# Side-chain swaps in a nanobody against Trypanosoma acylphosphatase

The target, Trypanosoma acylphosphatase: MSQQGSEETRTSSSALQKKSNMIVRCHAFVRGRVQGVFYRKYAHKTAEELGLRGWVQNLPDGRVEWVAEGTRENIDSFVKWCHGGSPKARVEGVDVTTVAEGIKYSFERFEIRR

The starting nanobody binder, numbered sequentially along its chain: QVQLVESGGGSVQAGGSLRLSCAASGSISSINAMGWYRQAPGKQRELVAAILSGGITFYADFVKGRFTISRDNAKNTVYLQMNSLKPEDTAVYYCKANNVIAGPSISFEDYWGQGTQVTVSS

Predicted structure:
């Protein structure tokens, strides 16, 4: 019974392709001084470089909200970036609310909303 | 304008190592990110690694810890240490810099080097 037959195969070419093609969707909120500091523009550029799809937006309560789809490794890199943010941002936290694995892409690109 | 000069490419046997360098000059005070892309014959250009001005790094999945990107801020130079090279790493490697253009808002401009060939023989 192989619940995750990819443990031995994450370095194998065929199983590596399937695991590296697994798409994750992550939904998160960023707290702190994160509006009015170009956070969304930097996030957009960073997500594009990582090949992520999804969106980022300012919320009326002062937070930044985002959804990103991509490989687990690139999502993890994006979350790491979010903790630092744009040069003038002062991030107090990144709250990841959901992570869905094995999904199909829902977006064609990464966009700034609103 | 930003100018990028790559060096360090060449030929090595599989399992070997190379260190690529990319020196940036010109209007470099506004660089947001620098990194490396590669393009093999018949394939699309793909991200290899990048480093942001704040020091955060990110890597493509295929790197698997074999490559390390680093930056010497005093020399405005980024490096790609490439270890455990495989024949599939054979490609032209391009340095990229992303520069911030300030004004009433901001925008980004990408600059590319001319590329350096990496060839890995089995």
């Amino acid at each position: 019974m192989s619940q995750q037959g990819s443990e031995e195969t994450r370095t194998s070419s065929s199983a590596l392709q399937k695991k590296s093609n697994m798409i994750v969707r992550c939904h998160a909120f960023v707290r702190g001084r994160v509006q009015g500091v170009f956070y969304r523009k930097y996030a957009h550029k960073t997500a594009e470089e990582l090949g992520l799809r999804g969106w980022v937006q300012n919320l009326p309560d002062g937070r930044v909200e985002w959804v990103a789809e991509g490989t687990r490794e690139n999502i993890d890199s994006f979350v790491k970036w979010c903790h630092g943010g744009s040069p003038k941002a002062r991030v107090e936290g990144v709250d990841v609310t959901t992570v869905a694995e094995g999904i199909k892409y829902s977006f064609e690109r990464f966009e700034i909303r609103r | 304008q930003v100018q990028l000069v790559e060096s360090g490419g060449g030929s090595v046997q599989a399992g070997g190592s190379l260190r690529l360098s990319c020196a940036a000059s010109g209007s470099i005070s506004s660089i947001n990110a620098m990194g490396w892309y590669r393009q093999a014959p018949g394939k699309q250009r793909e991200l290899v690694a990048a480093i942001l001005s704040g020091g955060i790094t990110f890597y493509a999945d295929f790197v698997k810890g074999r490559f390390t990107i680093s930056r010497d801020n005093a020399k405005n130079t980024v490096y790609l240490q490439m270890n455990s090279l495989k024949p599939e790493d054979t490609a032209v490697y391009y340095c990229k810099a992303n520069n911030v253009i300030a004004g009433p808002s901001i925008s980004f401009e990408d600059y590319w080097g001319q590329g350096t060939q990496v060839t890995v023989s089995s």

Every structure and effect on binding here is a computed prediction, presumably a reasonable guess, and none has been measured.

## CDR3 and its neighbours

What is the expected effect on binding of p.Val100Phe? Binding is likely much impaired relative to the start, which remains the working design. Val100, in the binder's CDR3 loop, rests against the target's helix residue Tyr42. With phenylalanine there, the binder has no reliable predicted placement, perhaps because the ring needs more room than this spot offers.

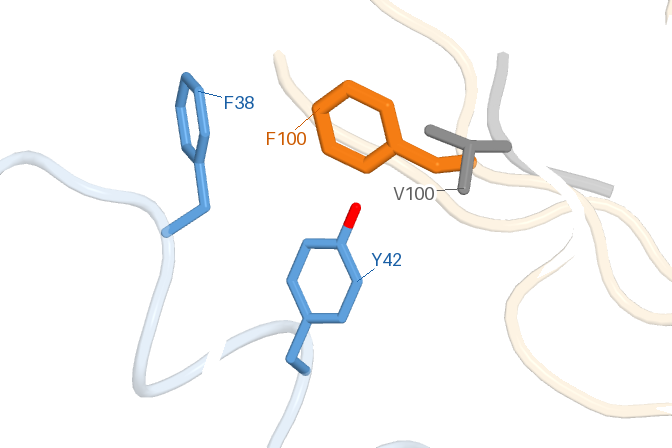
The p.Val100Phe swap near target Phe38 and Tyr42, with the old side chain gray, the new one orange and target residues blue. In every panel, a dashed line is a polar contact in that particular model; only those that persist from model to model count as bonds in the text.

With p.Lys96Asp and p.Val100Phe together, does the binder become less sticky? Yes, it is predicted to be far less sticky. Binder Lys96, also in CDR3, forms a salt bridge with target Glu49 but lies near the like-charged target Lys45. Aspartate would reverse both relationships. No clear pose emerges, and since p.Val100Phe is damaging alone, we learn only that aspartate does not rescue it.

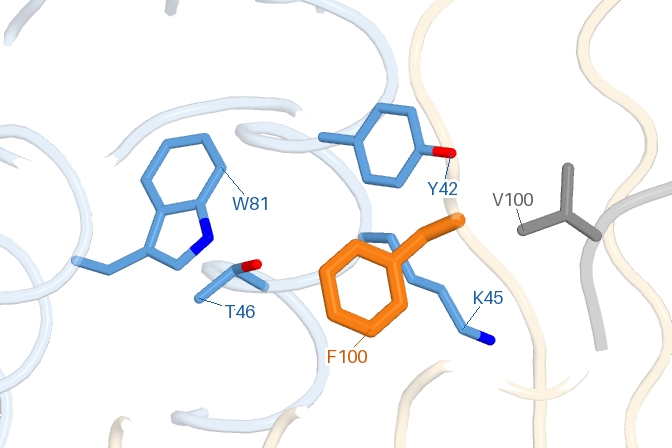
The p.Val100Phe swap, laid onto the earlier pose, with target Tyr42, Lys45, Thr46 and Trp81.

How does a design with p.Tyr59Asn and p.Phe108Leu fare? It fares far worse in the prediction, and its position becomes uncertain. Binder Tyr59 in CDR2 only grazes target Asn74, while Phe108 in CDR3 lies across target Lys41, Tyr42 and Lys45. Leucine may cover that surface poorly, although the two swaps cannot be separated.

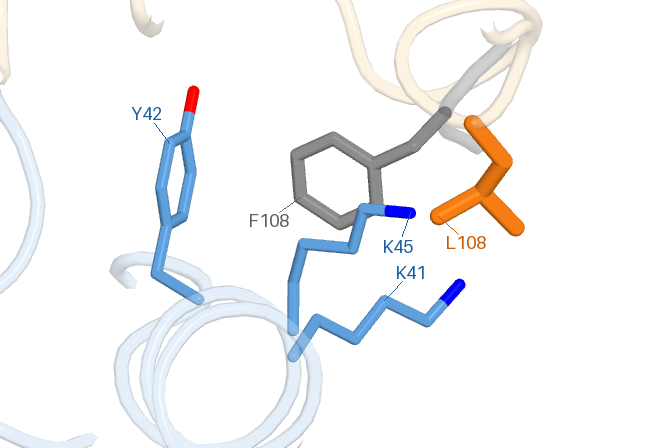
The p.Phe108Leu swap, laid onto the earlier pose, with target Lys41, Tyr42 and Lys45.

What should we expect from p.Ile106Met with p.Phe108Asp? Binding is likely much weaker. Binder Ile106 in CDR3 nestles against target Phe38, Lys41 and Tyr42, with a backbone hydrogen bond to that lysine. The new design has no dependable pose. A floppier chain at 106 and a charge at 108 plausibly disrupt a shared nonpolar patch.

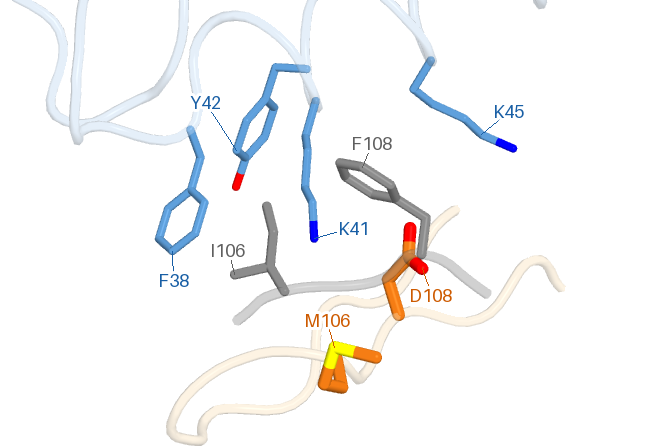
The p.Ile106Met and p.Phe108Asp swaps, laid onto the earlier pose, with target Phe38, Lys41, Tyr42 and Lys45.

Does p.Phe108Asn alone make the binder less sticky? Yes, its predicted grip is far weaker, with no settled placement. This isolates binder position 108. A small polar amide presumably cannot replace a ring that covers target Tyr42 and the hydrocarbon stems of target Lys41 and Lys45.

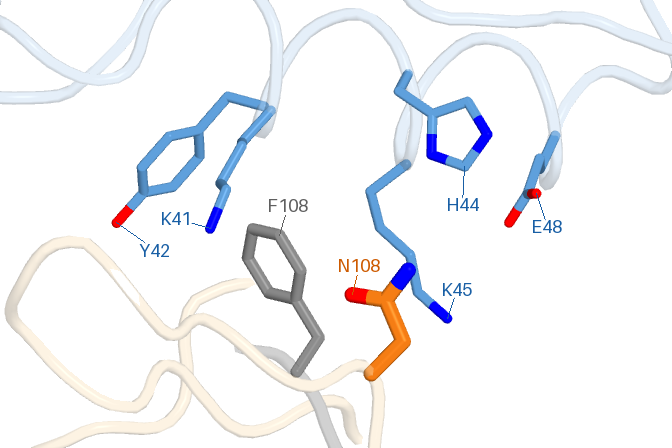
The p.Phe108Asn swap, laid onto the earlier pose, with target Lys41, Tyr42, His44, Lys45 and Glu48.

How does p.Asn32Ile compare with the working design? It is predicted to fare worse. Asn32, in the binder's CDR1, leans on target Tyr42, whereas isoleucine's contacts cannot be assigned reliably. Extra hydrophobicity alone does not seem to suit this position.

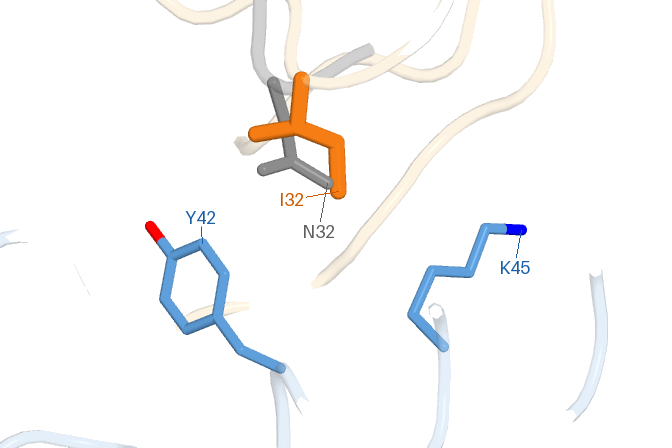
The p.Asn32Ile swap beside target Tyr42 and Lys45.

What is the likely binding outcome of p.Val100Trp? Binding is expected to be greatly impaired. The binder valine's contact with target Tyr42 gives way to an uncertain pose. Phenylalanine and tryptophan behave alike, suggesting that position 100 has little room for an aromatic ring.

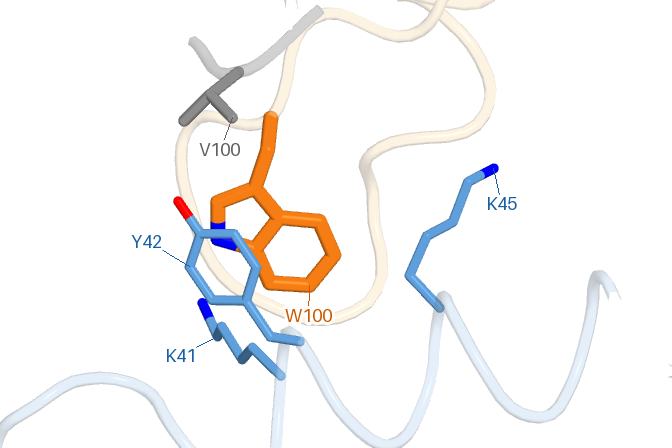
The p.Val100Trp swap, laid onto the earlier pose, with target Lys41, Tyr42 and Lys45.

Is the binder less sticky with p.Asn98Glu and p.Phe108Val? Yes, far less, by prediction. Binder Asn98 in CDR3 touches target Lys45. Glutamate might attract that lysine but also repel nearby target Glu49, while valine removes the ring at 108. With no trustworthy pose and two simultaneous swaps, glutamate's own effect stays unknown.

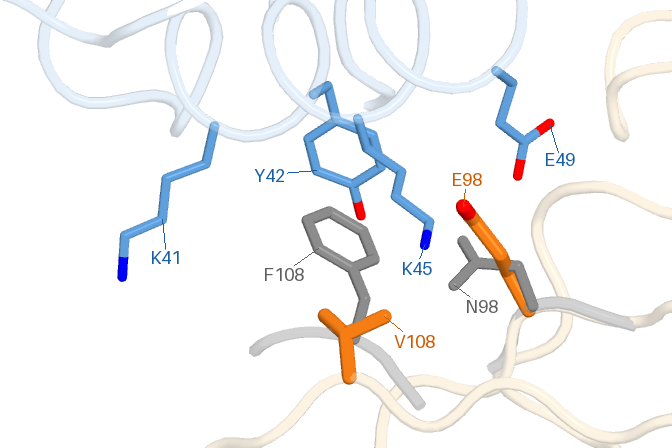
The p.Phe108Val and p.Asn98Glu swaps, laid onto the earlier pose, with target Lys41, Tyr42, Lys45 and Glu49.

## The CDR2 side and CDR3 position 105

How does p.Ile56Leu fare against the target? Its computed binding is far worse. Binder Ile56 in CDR2 sits against Lys80 and Trp81 on a second target helix, and the leucine design cannot be placed with confidence. The two side chains are isomers, so the position of the branch probably matters.

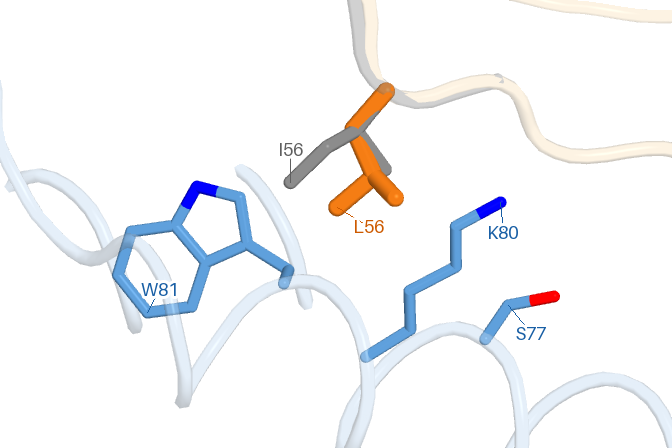
The p.Ile56Leu swap, laid onto the earlier pose, with target Ser77, Lys80 and Trp81.

What effect is expected from p.Phe58Leu? Binding is likely improved, and this becomes the working design. Binder Phe58 in CDR2 contacts target Thr46, Leu50 and Ser77, of which leucine keeps only Leu50. The binder shifts: its Leu52 leaves target Trp81 for target Glu49 and Leu50, and its Ser53 gains a hydrogen bond to that tryptophan. Removing the ring may let the whole loop settle more comfortably.

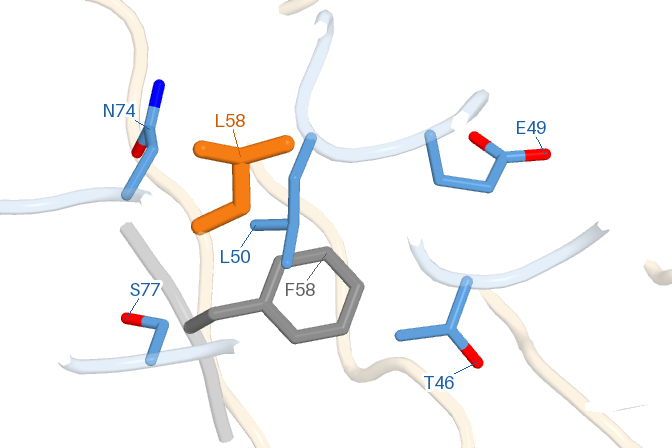
The p.Phe58Leu swap among target Thr46, Glu49, Leu50, Asn74 and Ser77.

Do p.Leu58Arg and p.Ser105Arg leave the binder less sticky? No, it is predicted to be stickier, and both swaps carry forward. In a shifted pose, binder Arg58 still lies against target Leu50 and adds a hydrogen bond to the backbone of target Glu49. Arginine's greasy stem and positive tip plausibly suit this helix end. In CDR3, Arg105 trades serine's hydrogen bond to target Lys41 for an encounter between like charges. The contacts point to position 58, but neither swap is isolated.

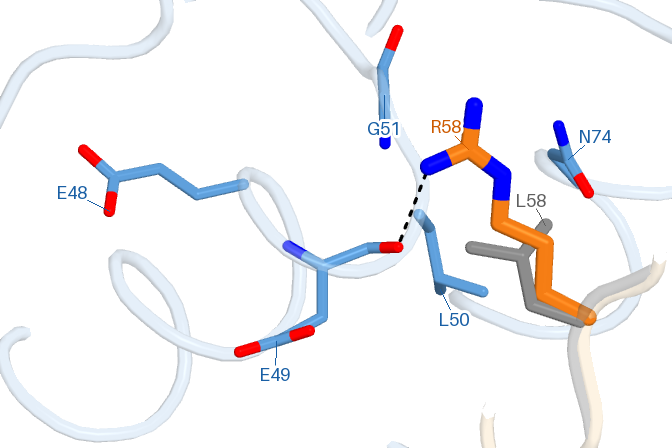
The p.Leu58Arg swap, with the old binder laid onto the new pose, near target Glu48, Glu49, Leu50, Gly51 and Asn74.

How does the pairing of p.Arg58Asp and p.Arg105Ser fare? It is expected to fare far worse, and no convincing pose is found. Serine at binder position 105 is tolerated in earlier designs, so suspicion falls on aspartate. Its short, negative side chain cannot donate the hydrogen bond to target Glu49 and offers little to target Leu50.

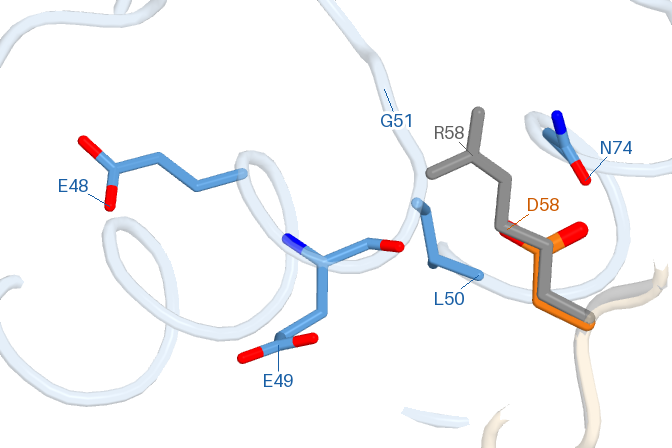
The p.Arg58Asp swap, laid onto the earlier pose, with target Glu48, Glu49, Leu50, Gly51 and Asn74.

What is the expected outcome of p.Arg58Met with p.Arg105Glu? Binding is likely impaired. Binder Met58 keeps target Leu50 but loses the backbone hydrogen bond, while binder Glu105 gains a salt bridge with target Lys41. As the pose moves, binder Leu52 and Ile56 lose touch with target Glu49 and Ser77 respectively, and framework Asp61 approaches the like-charged target Glu73. The new salt bridge apparently does not cover these costs.

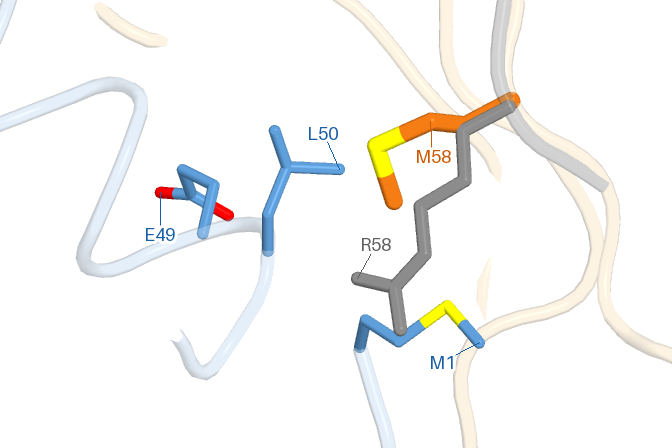
The p.Arg58Met swap, with the old binder laid onto the new pose, near target Met1, Glu49 and Leu50.

## CDR1 and the loops on either side

With p.Asn32Tyr, does the binder become less sticky? No, it is predicted to be far stickier, and the swap joins the working design. Binder Tyr32 keeps asparagine's contact with target Tyr42, adds target Lys45, and hydrogen-bonds to target Thr46 and Trp81. A ring tipped with a hydroxyl seems able to link both helices, as isoleucine cannot.

Nearby, binder Ala33 now meets target Glu49. The gain comes despite binder Ser53, Ile56 and Phe108 losing their respective contacts with target Trp81, Ser77 and Lys41.

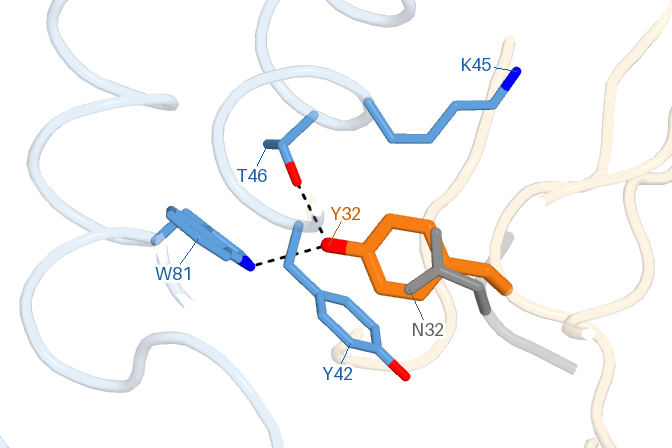
The p.Asn32Tyr swap among target Tyr42, Lys45, Thr46 and Trp81.

How does p.Arg58Gln fare beside the working design? It fares far worse, as modelled. Glutamine keeps the hydrogen bond to target Glu49's backbone but loses the contact with target Leu50, as well as the positive charge. Binder Tyr32 engages target Thr46 more fully but loses its bond to target Trp81. Binder Ala33 leaves target Glu49, and binder Leu52 trades target Thr46 for Leu50. The backbone bond alone therefore seems insufficient at position 58.

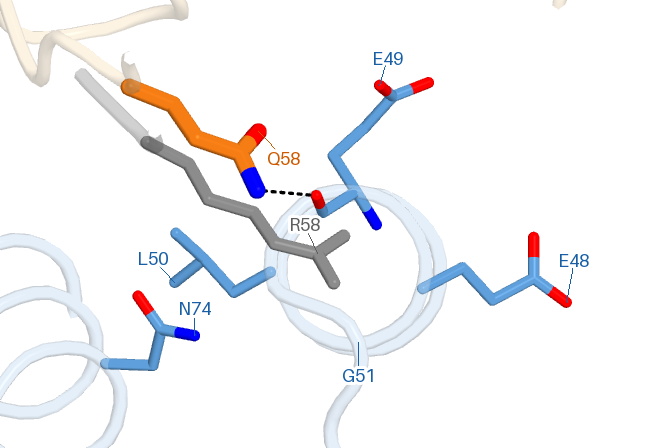
The p.Arg58Gln swap near target Glu48, Glu49, Leu50, Gly51 and Asn74.

What should p.Tyr32Lys with p.Pro104Phe do to binding? It is likely much impaired, with no reliable pose. Lysine removes the binder ring that links the helices and would put a positive charge near target Lys45. Binder Pro104 only brushes target Phe38, but may help shape CDR3, so either swap could contribute.

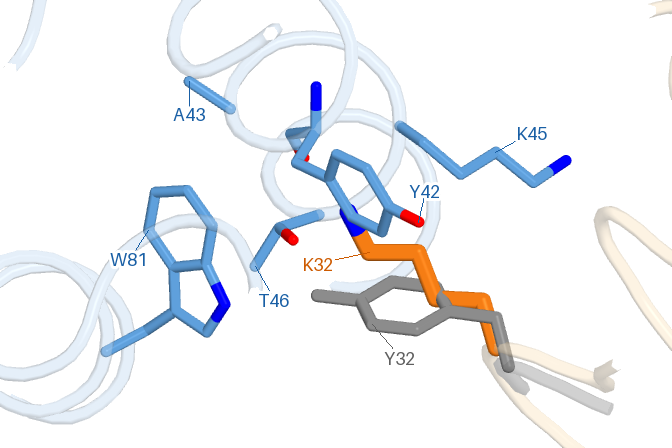
The p.Tyr32Lys swap, laid onto the earlier pose, with target Tyr42, Ala43, Lys45, Thr46 and Trp81.

Is a design with p.Thr57Ala and p.Arg105Asn less sticky? No, it is expected to be stickier, and both swaps are kept. Binder Thr57 in CDR2 skims target Leu50 and Ser77, and alanine skims only the latter. Binder position 105 makes only glancing contact with target Phe38 and Lys41, before and after. Binder Lys96 is no longer close to target Lys45. Reduced charge repulsion may help, but these contacts do not clearly explain the gain.

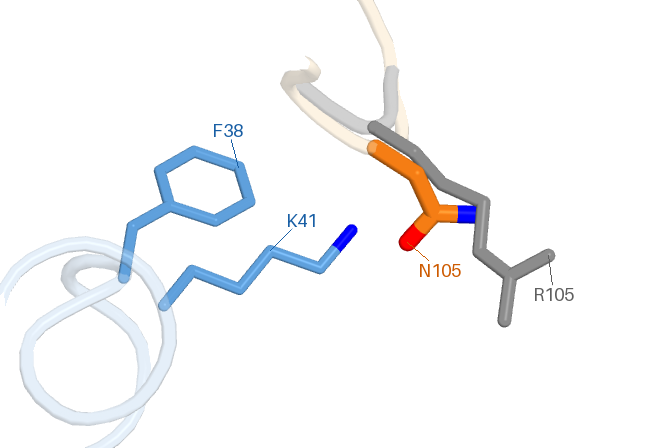
The p.Arg105Asn swap beside target Phe38 and Lys41.

How do p.Ile56Val and p.Phe108Tyr fare together? They fare far worse in the prediction, leaving the binder's placement in doubt. Valine shortens a side chain that now touches target Ser77, Lys80 and Trp81. Tyrosine adds a hydroxyl to the ring lying on target Tyr42 and Lys45. Both swaps are conservative, so at least one site seems to demand a close fit.

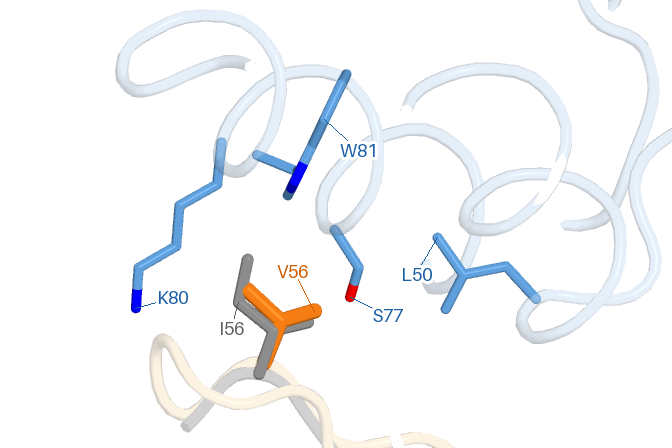
The p.Ile56Val swap near target Leu50, Ser77, Lys80 and Trp81.

What binding outcome is expected for p.Phe108Asp with p.Asp110Glu? Binding is likely far weaker, and the pose is unresolved. Binder Asp110 in CDR3 forms a salt bridge with target Lys45, which the longer glutamate might distort. Aspartate at 108 gives up the ring's contact with target Tyr42 and Lys45. That loss could be enough, judging by p.Phe108Asn, so glutamate's effect remains open.

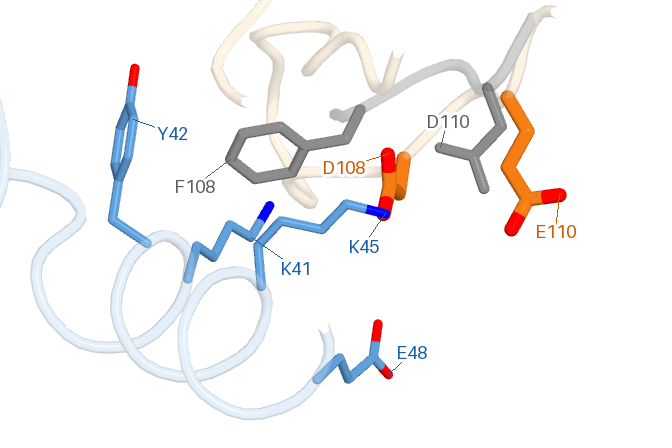
The p.Phe108Asp and p.Asp110Glu swaps, laid onto the earlier pose, with target Lys41, Tyr42, Lys45 and Glu48.

## The interface as a whole

The best design carries p.Asn32Tyr, p.Thr57Ala, p.Phe58Arg and p.Ser105Asn relative to the start, and is predicted to bind far better.

Its sequence: QVQLVESGGGSVQAGGSLRLSCAASGSISSIYAMGWYRQAPGKQRELVAAILSGGIARYADFVKGRFTISRDNAKNTVYLQMNSLKPEDTAVYYCKANNVIAGPNISFEDYWGQGTQVTVSS

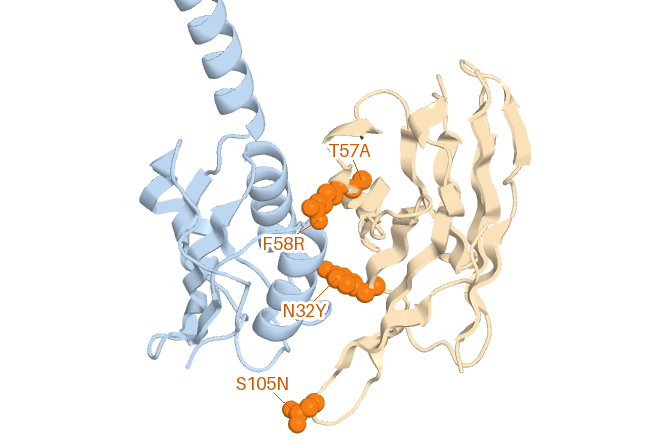
The whole final complex, with the target pale blue, the binder pale orange and side chains that differ from the start as orange spheres.

The predictions favor a binder that spans two target helices, one bearing Tyr42, Lys45 and Glu49 and the other Ser77, Lys80 and Trp81. Tyrosine at binder position 32 joins them through ring packing and hydrogen bonds. At binder position 58, arginine is favored, apparently because it both rests on target Leu50 and bonds to the backbone of target Glu49.

They also favor keeping binder Ile56 against target Lys80 and Trp81, and binder Phe108 against target Tyr42 and Lys45. Binder Ile106 supplies further nonpolar contact, Asn98 a hydrogen bond to target Glu49, and Asp110 a salt bridge to target Lys45, although none of these three is swapped alone. Alanine at 57 and asparagine at 105 are favored as a pair on the binder's rim.

In the binder, the predictions argue against aromatic bulk at 100, isoleucine at 32, leucine at 56, glutamine and probably aspartate at 58, and replacing the phenylalanine at 108.